A leucine on a short helix of a Nocardia ferredoxin lay at the centre of the site studied here, surrounded by side chains from an 88-residue minibinder. Substitutions in the binder were tried one at a time, each on the best design so far. Every structure, and every gain, loss or lack of change described, was a computational estimate rather than a measurement.

Target sequence: MSEWELIVDREVCLGSGLCVGATKGVFELVDNRSRPTASQCSPDEAVMLAATSCPAGAIRIVEASVGRTIFPDEEG

Starting binder: SLSDEEQAELMKKLAKSGSGPASSAKKAAIERGVPEEVAETTKRFAIWHIVENYEPNEDVDDIKISDEDIDYAIEQARETVERRRRRR

The two are predicted to dock like this:
């Protein structure tokens, strides 16, 4: 029920591929930039690892039901 | 070289270790007086570098990152944080 919406800023993404390797089919590289394979996923520790480890900081996670940012947790 | 599962486990170990090579890169950045956001980003670039160069069966506890690679990670972190701030 509390699904996560995954948002990748492809303008910021550096194409490291770490998020693809950290997750099983949640992220993919298209044109050397990451994107989610589906717009939402169940809460997943591997997805959080991908988001927190992204060197560009291109990944955002939002709680889909209420639109509240899960990561990064301090939006101004 | 690494399977997806091996990569994920390596990333997890590097991120959690307070005495490991990725945390050492972050500490080096802090010693140079960079903002916290740059220091944390430096750690992420260090993780990326280590994953790219990791040899199977290498002991994670023995991994070292050179001063030159740390300097590069700090420089990349500064540019990345600047880019993010422009887009905010």
């Amino acid at each position: 029920m509390s699904e996560w919406e995954l948002i990748v800023d492809r303008e910021v993404c550096l194409g490291s591929g770490l998020c693809v390797g950290a997750t099983k089919g949640v992220f993919e590289l298209v044109d050397n930039r990451s994107r989610p394979t589906a717009s939402q996923c169940s809460p997943d520790e591997a997805v959080m690892l991908a988001a927190t480890s992204c060197p560009a900081g291109a990944i955002r996670i939002v709680e889909a039901s209420v639109g509240r940012t899960i990561f990064p947790d301090e939006e101004g | 070289s690494l399977s997806d599962e091996e990569q994920a486990e390596l990333m997890k170990k590097l991120a959690k270790s307070g005495s490991g090579p990725a945390s050492s890169a972050k500490k080096a950045a802090i010693e140079r007086g960079v903002p916290e956001e740059v220091a944390e980003t430096t750690k992420r670039f260090a993780i990326w570098h280590i994953v790219e160069n990791y040899e199977p069966n290498e002991d994670v506890d023995d991994i070292k990152i050179s001063d030159e690679d740390i300097d590069y990670a700090i420089e990349q972190a500064r540019e990345t944080v600047e880019r993010r701030r422009r887009r905010r």

That leucine, the target's L18, was initially met by Q7 and M11 from the binder's first helix and by W48 and V51 from its third. Nearby, the binder's R44, F45 and W48 gathered around the target's P55. The binder's fourth helix ran past target residues A56 and G57, and salt bridges joined binder E5 to target K24 and binder R87 to target D9.

## Trial 1: R84M

R84M was predicted to be deleterious and was set aside. In the binder's fourth helix, R84 had rested against the target's A56 and G57 and hydrogen-bonded to the A56 backbone. Methionine keeps a long, flexible chain but cannot donate such a bond, which may explain the loss. The variant could not be placed reliably on the target, so its contacts remained uncertain.

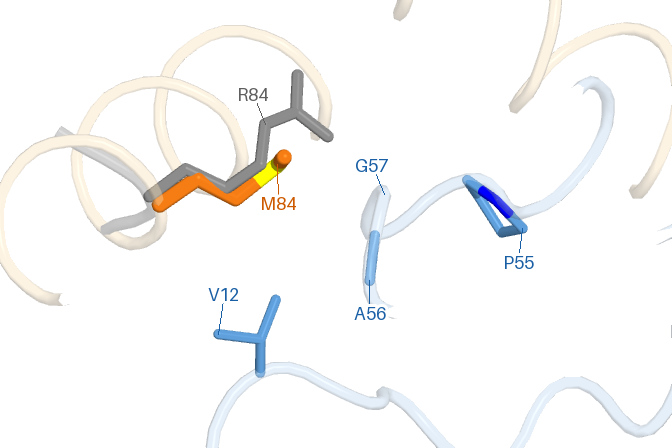
R84M, laid onto the earlier design's pose near V12, P55, A56 and G57, with the old side chain gray, the new one orange and target residues blue. Only one of the repeated predictions is pictured each time, with dashes for its possible hydrogen bonds; the text follows the consensus of the predictions, so the two can differ.

## Trial 2: M11I

The substitution M11I was predicted to be beneficial and was carried forward. From the first helix, methionine had touched the target's L18, A22 and L49; isoleucine kept L18 and A22 and exchanged L49 for G21. The binder's A8 gained a backbone-to-backbone hydrogen bond with G21, and its I47 reached L18. In return, binder D4 slipped from G21, Q7 lost its bond to the L18 backbone, and R87 left the target's E11. The shorter, branched side chain probably let the helix settle closer to this small-residue surface.

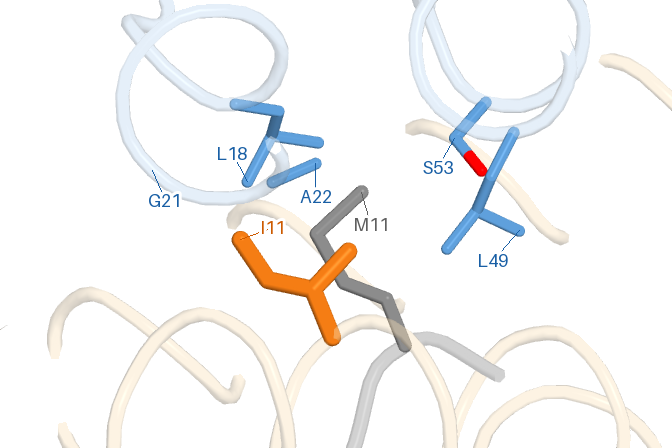
M11I beside target residues L18, G21, A22, L49 and S53.

## Trial 3: V51W

V51W was predicted to be advantageous, and it joined I11 in the best design so far. Valine in the third helix had reached only the target's L18, whereas tryptophan covered G17 as well. Glycine has no side chain, leaving backbone exposed for a flat ring to lie against, and this added coverage plausibly supplied the gain. Elsewhere, binder I11 picked up L49 while Q7 drew back from G21.

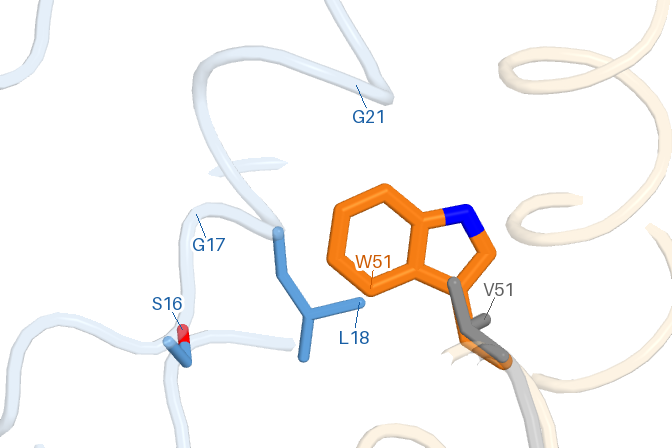
V51W with the target's S16, G17, L18 and G21.

## Trial 4: E5D

Shortening the binder's E5 with E5D was predicted to be neutral, so glutamate stayed. In this model E5, in the first helix, only grazed the target's K24, while aspartate formed a salt bridge with it. Exposed charge pairs compete with water, which may be why the new one brought no benefit.

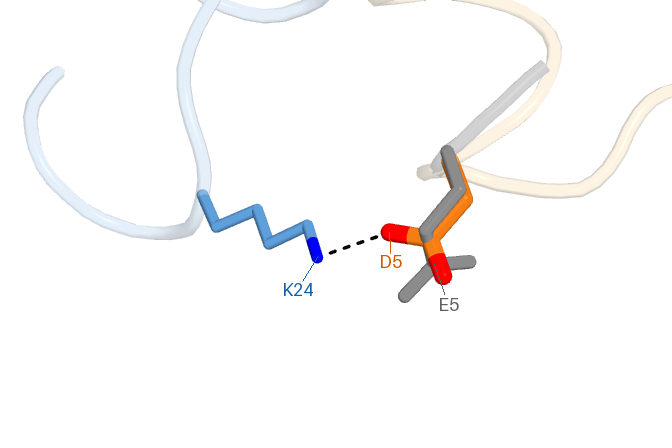
E5D and the target's K24.

## Trial 5: T41E

T41E was predicted to be severely damaging and was discarded. The threonine, in the third helix, had made only glancing contact with the target's P55, and the variant yielded no dependable bound structure. A longer, charged side chain may have crowded the proline's loop or been repelled by this acidic target, though there were no contacts to confirm either idea.

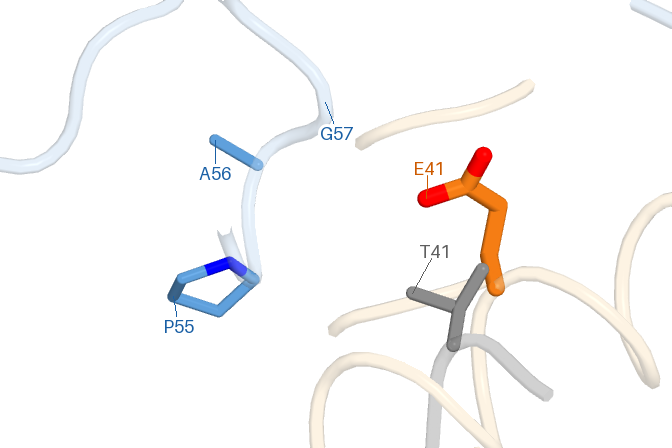
T41E near P55, A56 and G57 of the target.

## Trial 6: I11M

Restoring methionine with I11M was predicted to be strongly deleterious, and isoleucine was retained. Methionine still met the target's L18, A22 and L49, but reached S53 instead of G21. The binder's A8 lost both its backbone bond to G21 and its contact with A22, and W51 shifted from G17 to G21, which Q7 also touched again. The A8 bond had now appeared with isoleucine and vanished with methionine, supporting the inference that the compact residue allowed a closer fit.

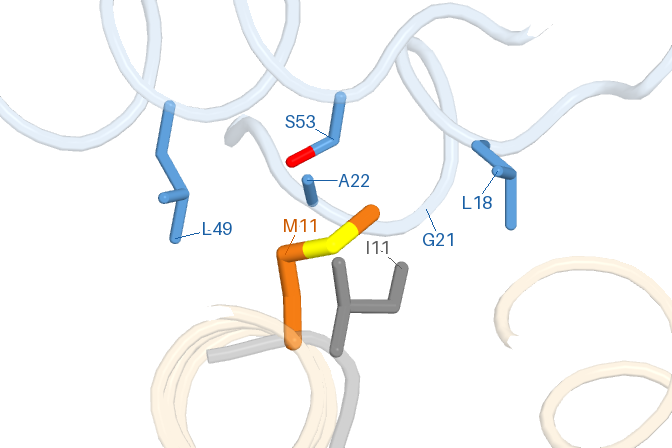
I11M among target residues L18, G21, A22, L49 and S53.

## Trial 7: D4E

D4E was predicted to be tolerated, without benefit, and was not kept. Near the start of the binder's first helix, either acid merely brushed the target's G21. The extra methylene preserved the charge and found no new partner.

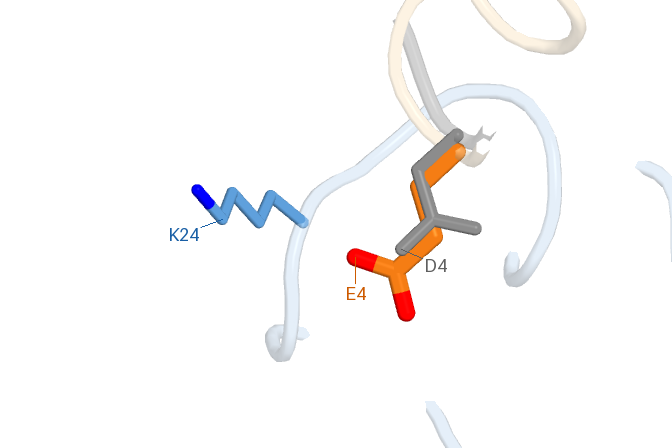
D4E shown with the target's K24.

## Trial 8: S17E

A neutral effect was predicted for S17E, leaving the best design so far unchanged. Neither serine nor glutamate in this binder loop made lasting contact with the target. Unlike the charge added at position 41, this one presumably stayed out in solvent.

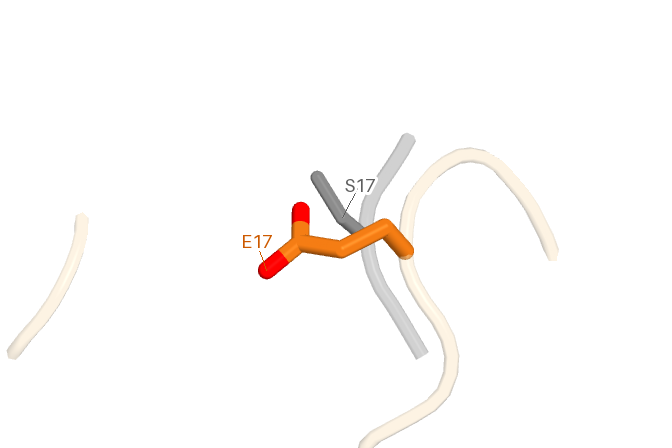
S17E, with no target residue close enough to be drawn.

## Trial 9: R44Y

R44Y was predicted to be highly damaging and was rejected. From the third helix, arginine had lain along the target's T52, S53, C54 and P55 and hydrogen-bonded to the T52 backbone. Tyrosine kept only S53 and P55 and made no such bond. Binder I11 also lost L49, and W48 lost L18. A rigid ring apparently could not replace a flexible chain whose positive tip suits backbone carbonyls.

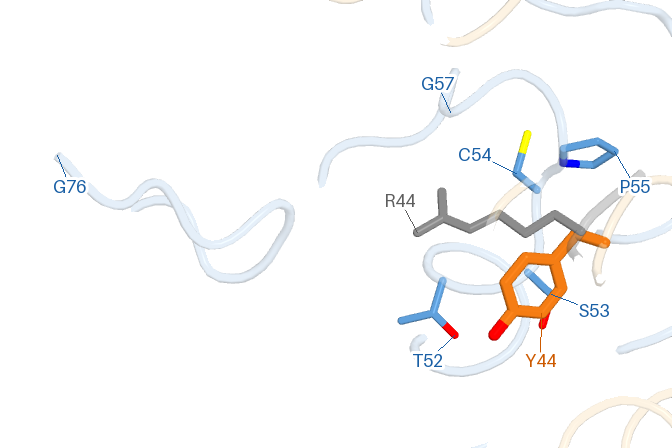
R44Y against target residues T52, S53, C54, P55, G57 and G76.

## Trial 10: R44E

Reversing the same charge with R44E was predicted to be severely deleterious, so arginine remained. No trustworthy arrangement of the complex emerged to compare with arginine's hold on the target's T52 to P55. Glutamate is shorter, and its carboxylate cannot donate a hydrogen bond to a carbonyl. Together with tyrosine, it suggested that the position needed arginine's combination of reach, charge and hydrogen bonding.

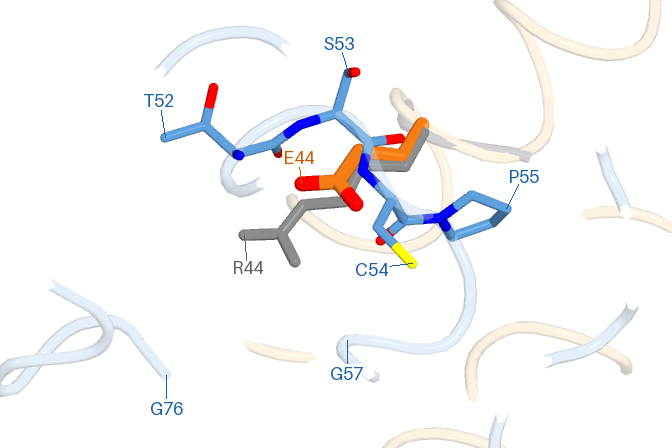
R44E, laid onto the earlier design's pose, with the target's T52, S53, C54, P55, G57 and G76.

## Trial 11: Q7M

Q7M was predicted to be damaging and was dropped. Glutamine and methionine alike only skimmed the target's G21 from the first helix, so the contacts did not explain the result.

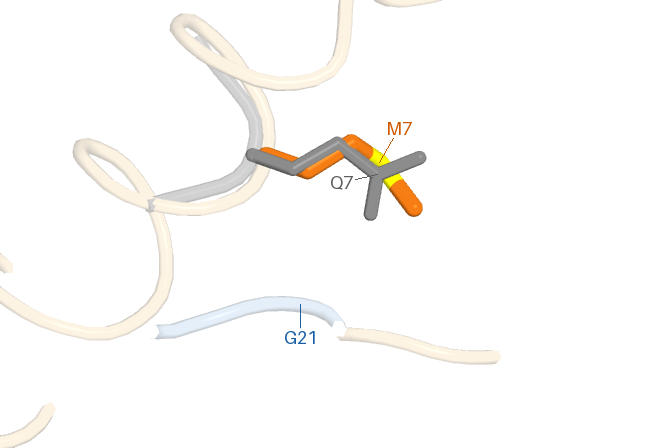
Q7M next to the target's G21.

## Trial 12: W48L

The substitution W48L was predicted to be deleterious, and tryptophan was kept. Its broad ring, in the third helix, had spanned the target's L14, S16, L18 and P55, whereas leucine reached only S16. Binder I11 lost L49 and R44 lost its side-on contact with T52, although W51 gained G21. Leucine was hydrophobic but seemingly too small to bridge the two sides of the site.

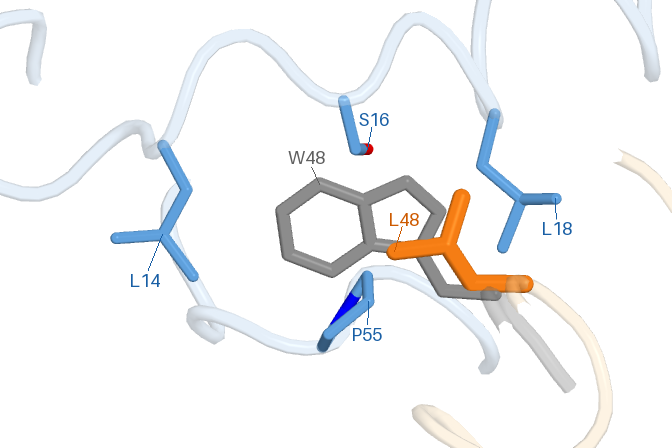
W48L with L14, S16, L18 and P55 of the target.

## Trial 13: E37L

E37L was predicted to be advantageous and was added to I11 and W51 in the best design so far. Glutamate in the third helix had had no persistent partner, but leucine lay against E75 and G76 at the target's C-terminus. Meanwhile, binder I11 let go of L49. The gain could have come from the new contact, from removing a negative charge near an acidic tail, or from both.

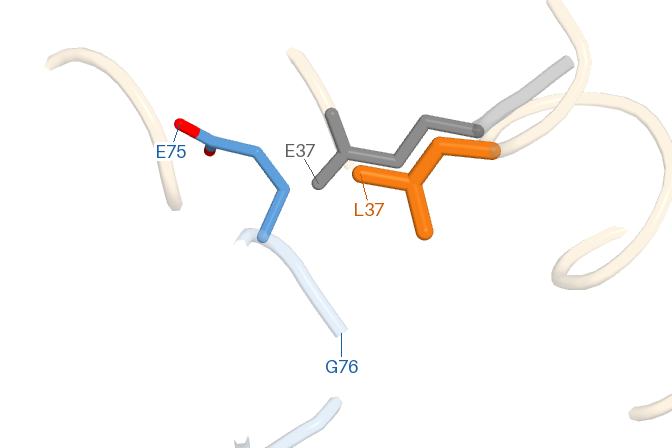
E37L beside the target's E75 and G76.

## Trial 14: Q7M

Tried again with L37 present, Q7M was once more predicted to be deleterious and was not adopted. Both side chains made only marginal contact with the target's G21, and binder I11 regained L49. Again the contacts offered no explanation, though a largely exposed position may simply have suited a polar residue.

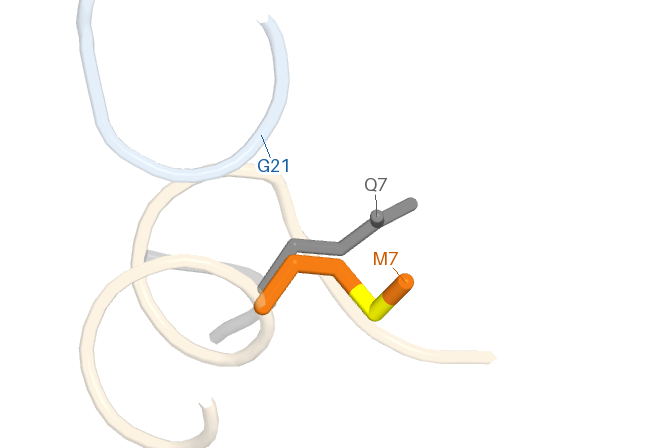
Q7M and target residue G21 in the design carrying L37.

## Trial 15: E5Q

Removing a charge with E5Q was predicted to be tolerated, and the design stayed as it was. Here the binder's E5 had formed a salt bridge with the target's K24, while glutamine held no stable contact. Since neither gaining this bridge in trial 4 nor losing it now mattered, it probably contributed little.

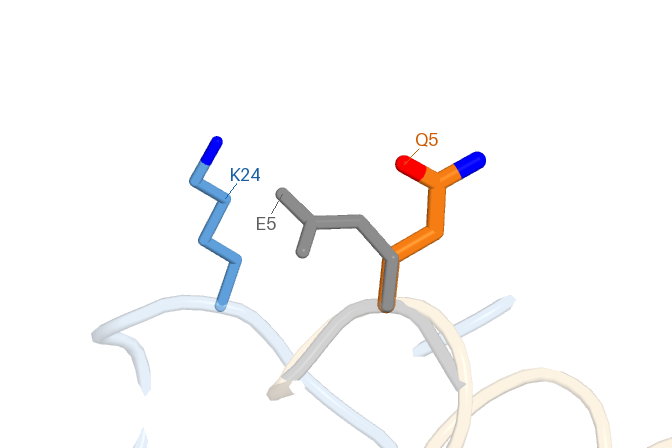
E5Q near the target's K24.

## Trial 16: T80V

T80V was predicted to be neutral and was not carried forward. Threonine and valine have nearly the same shape, and each rested on the target's A56 from the fourth helix. The hydroxyl therefore seemed dispensable.

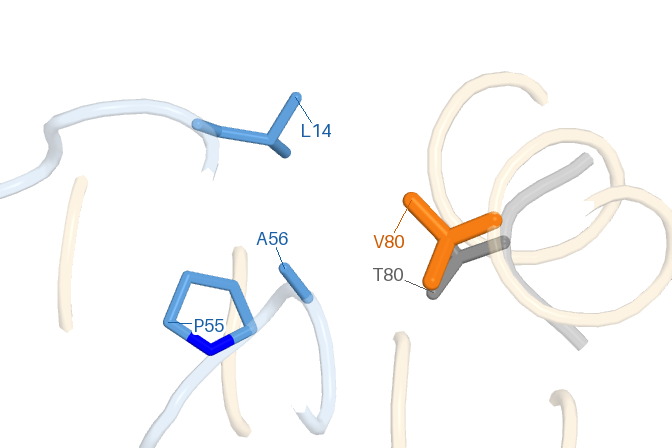
T80V with target residues L14, P55 and A56.

## Trial 17: D4E

On the design carrying L37, D4E was again predicted to be neutral, so aspartate stayed. Both binder side chains remained at the fringe of the interface, scarcely reaching the target's G21.

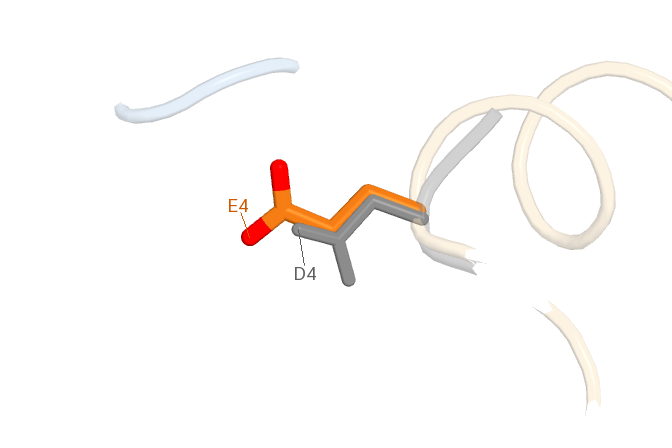
D4E, with no target residue near enough to be shown.

## Trial 18: D62A

D62A was predicted to be tolerated but offered no gain and was left out. Neither residue in this binder loop engaged the target consistently. Removing an acid was evidently not enough in itself, which suggested that location had mattered for E37L.

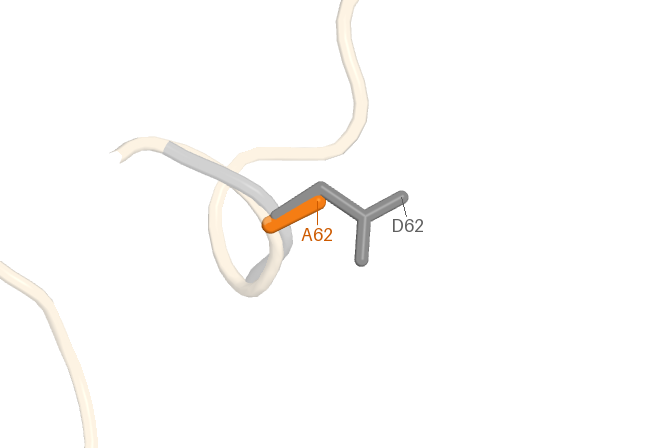
D62A, with no target residue within drawing range.

## Trial 19: R83V

For R83V the predicted effect was neutral, and arginine was retained. In the fourth helix, R83 had lightly brushed the target's V12 and L14, and valine lost even that. Binder R84 gained contact with A56, and R87 with the target's E11, but these shifts brought no net change.

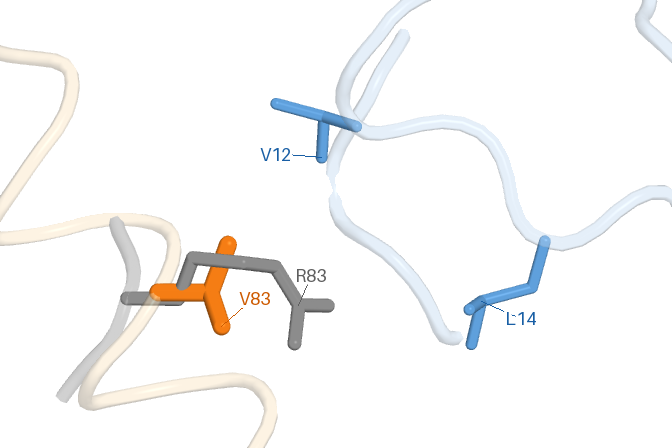
R83V near the target's V12 and L14.

## The resulting design

The best design overall came from trial 13 and carried M11I, E37L and V51W. It was predicted to be a large improvement on the start, with a confidently modelled interface.

Final binder: SLSDEEQAELIKKLAKSGSGPASSAKKAAIERGVPELVAETTKRFAIWHIWENYEPNEDVDDIKISDEDIDYAIEQARETVERRRRRR

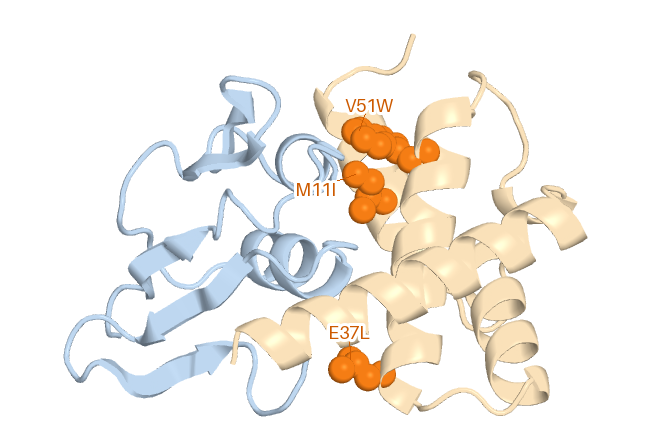
The whole final complex, with the target pale blue, the binder pale orange and the side chains that differ from the start as orange spheres.

## What this target wanted from a binder

The predictions favored close nonpolar coverage of the target's L18 and its small neighbours. That meant a compact isoleucine at binder position 11, with A8 near enough to bond to the G21 backbone, and large aromatic rings at 48 and 51. W48 bridged L14, L18 and P55, while W51 covered G17 and L18. The binder's F45 and I47 completed this patch, although neither was varied.

Around the target's T52 to G57, the predictions favored arginine at binder positions 44 and 84. R44 bonded to the T52 backbone, while the case for R84 was less clear, since it retained only its G57 contact in the final model. Leucine was preferred to glutamate at 37, facing the target's acidic tail.

The substitutions to avoid, by these estimates, were methionine at binder positions 7, 11 or 84, glutamate at 41 or 44, tyrosine at 44 and leucine at 48. Positions 4, 5, 17, 62, 80 and 83 tolerated the changes tried, and the peripheral salt bridge to the target's K24 appeared to matter far less than the fit around L18 and P55.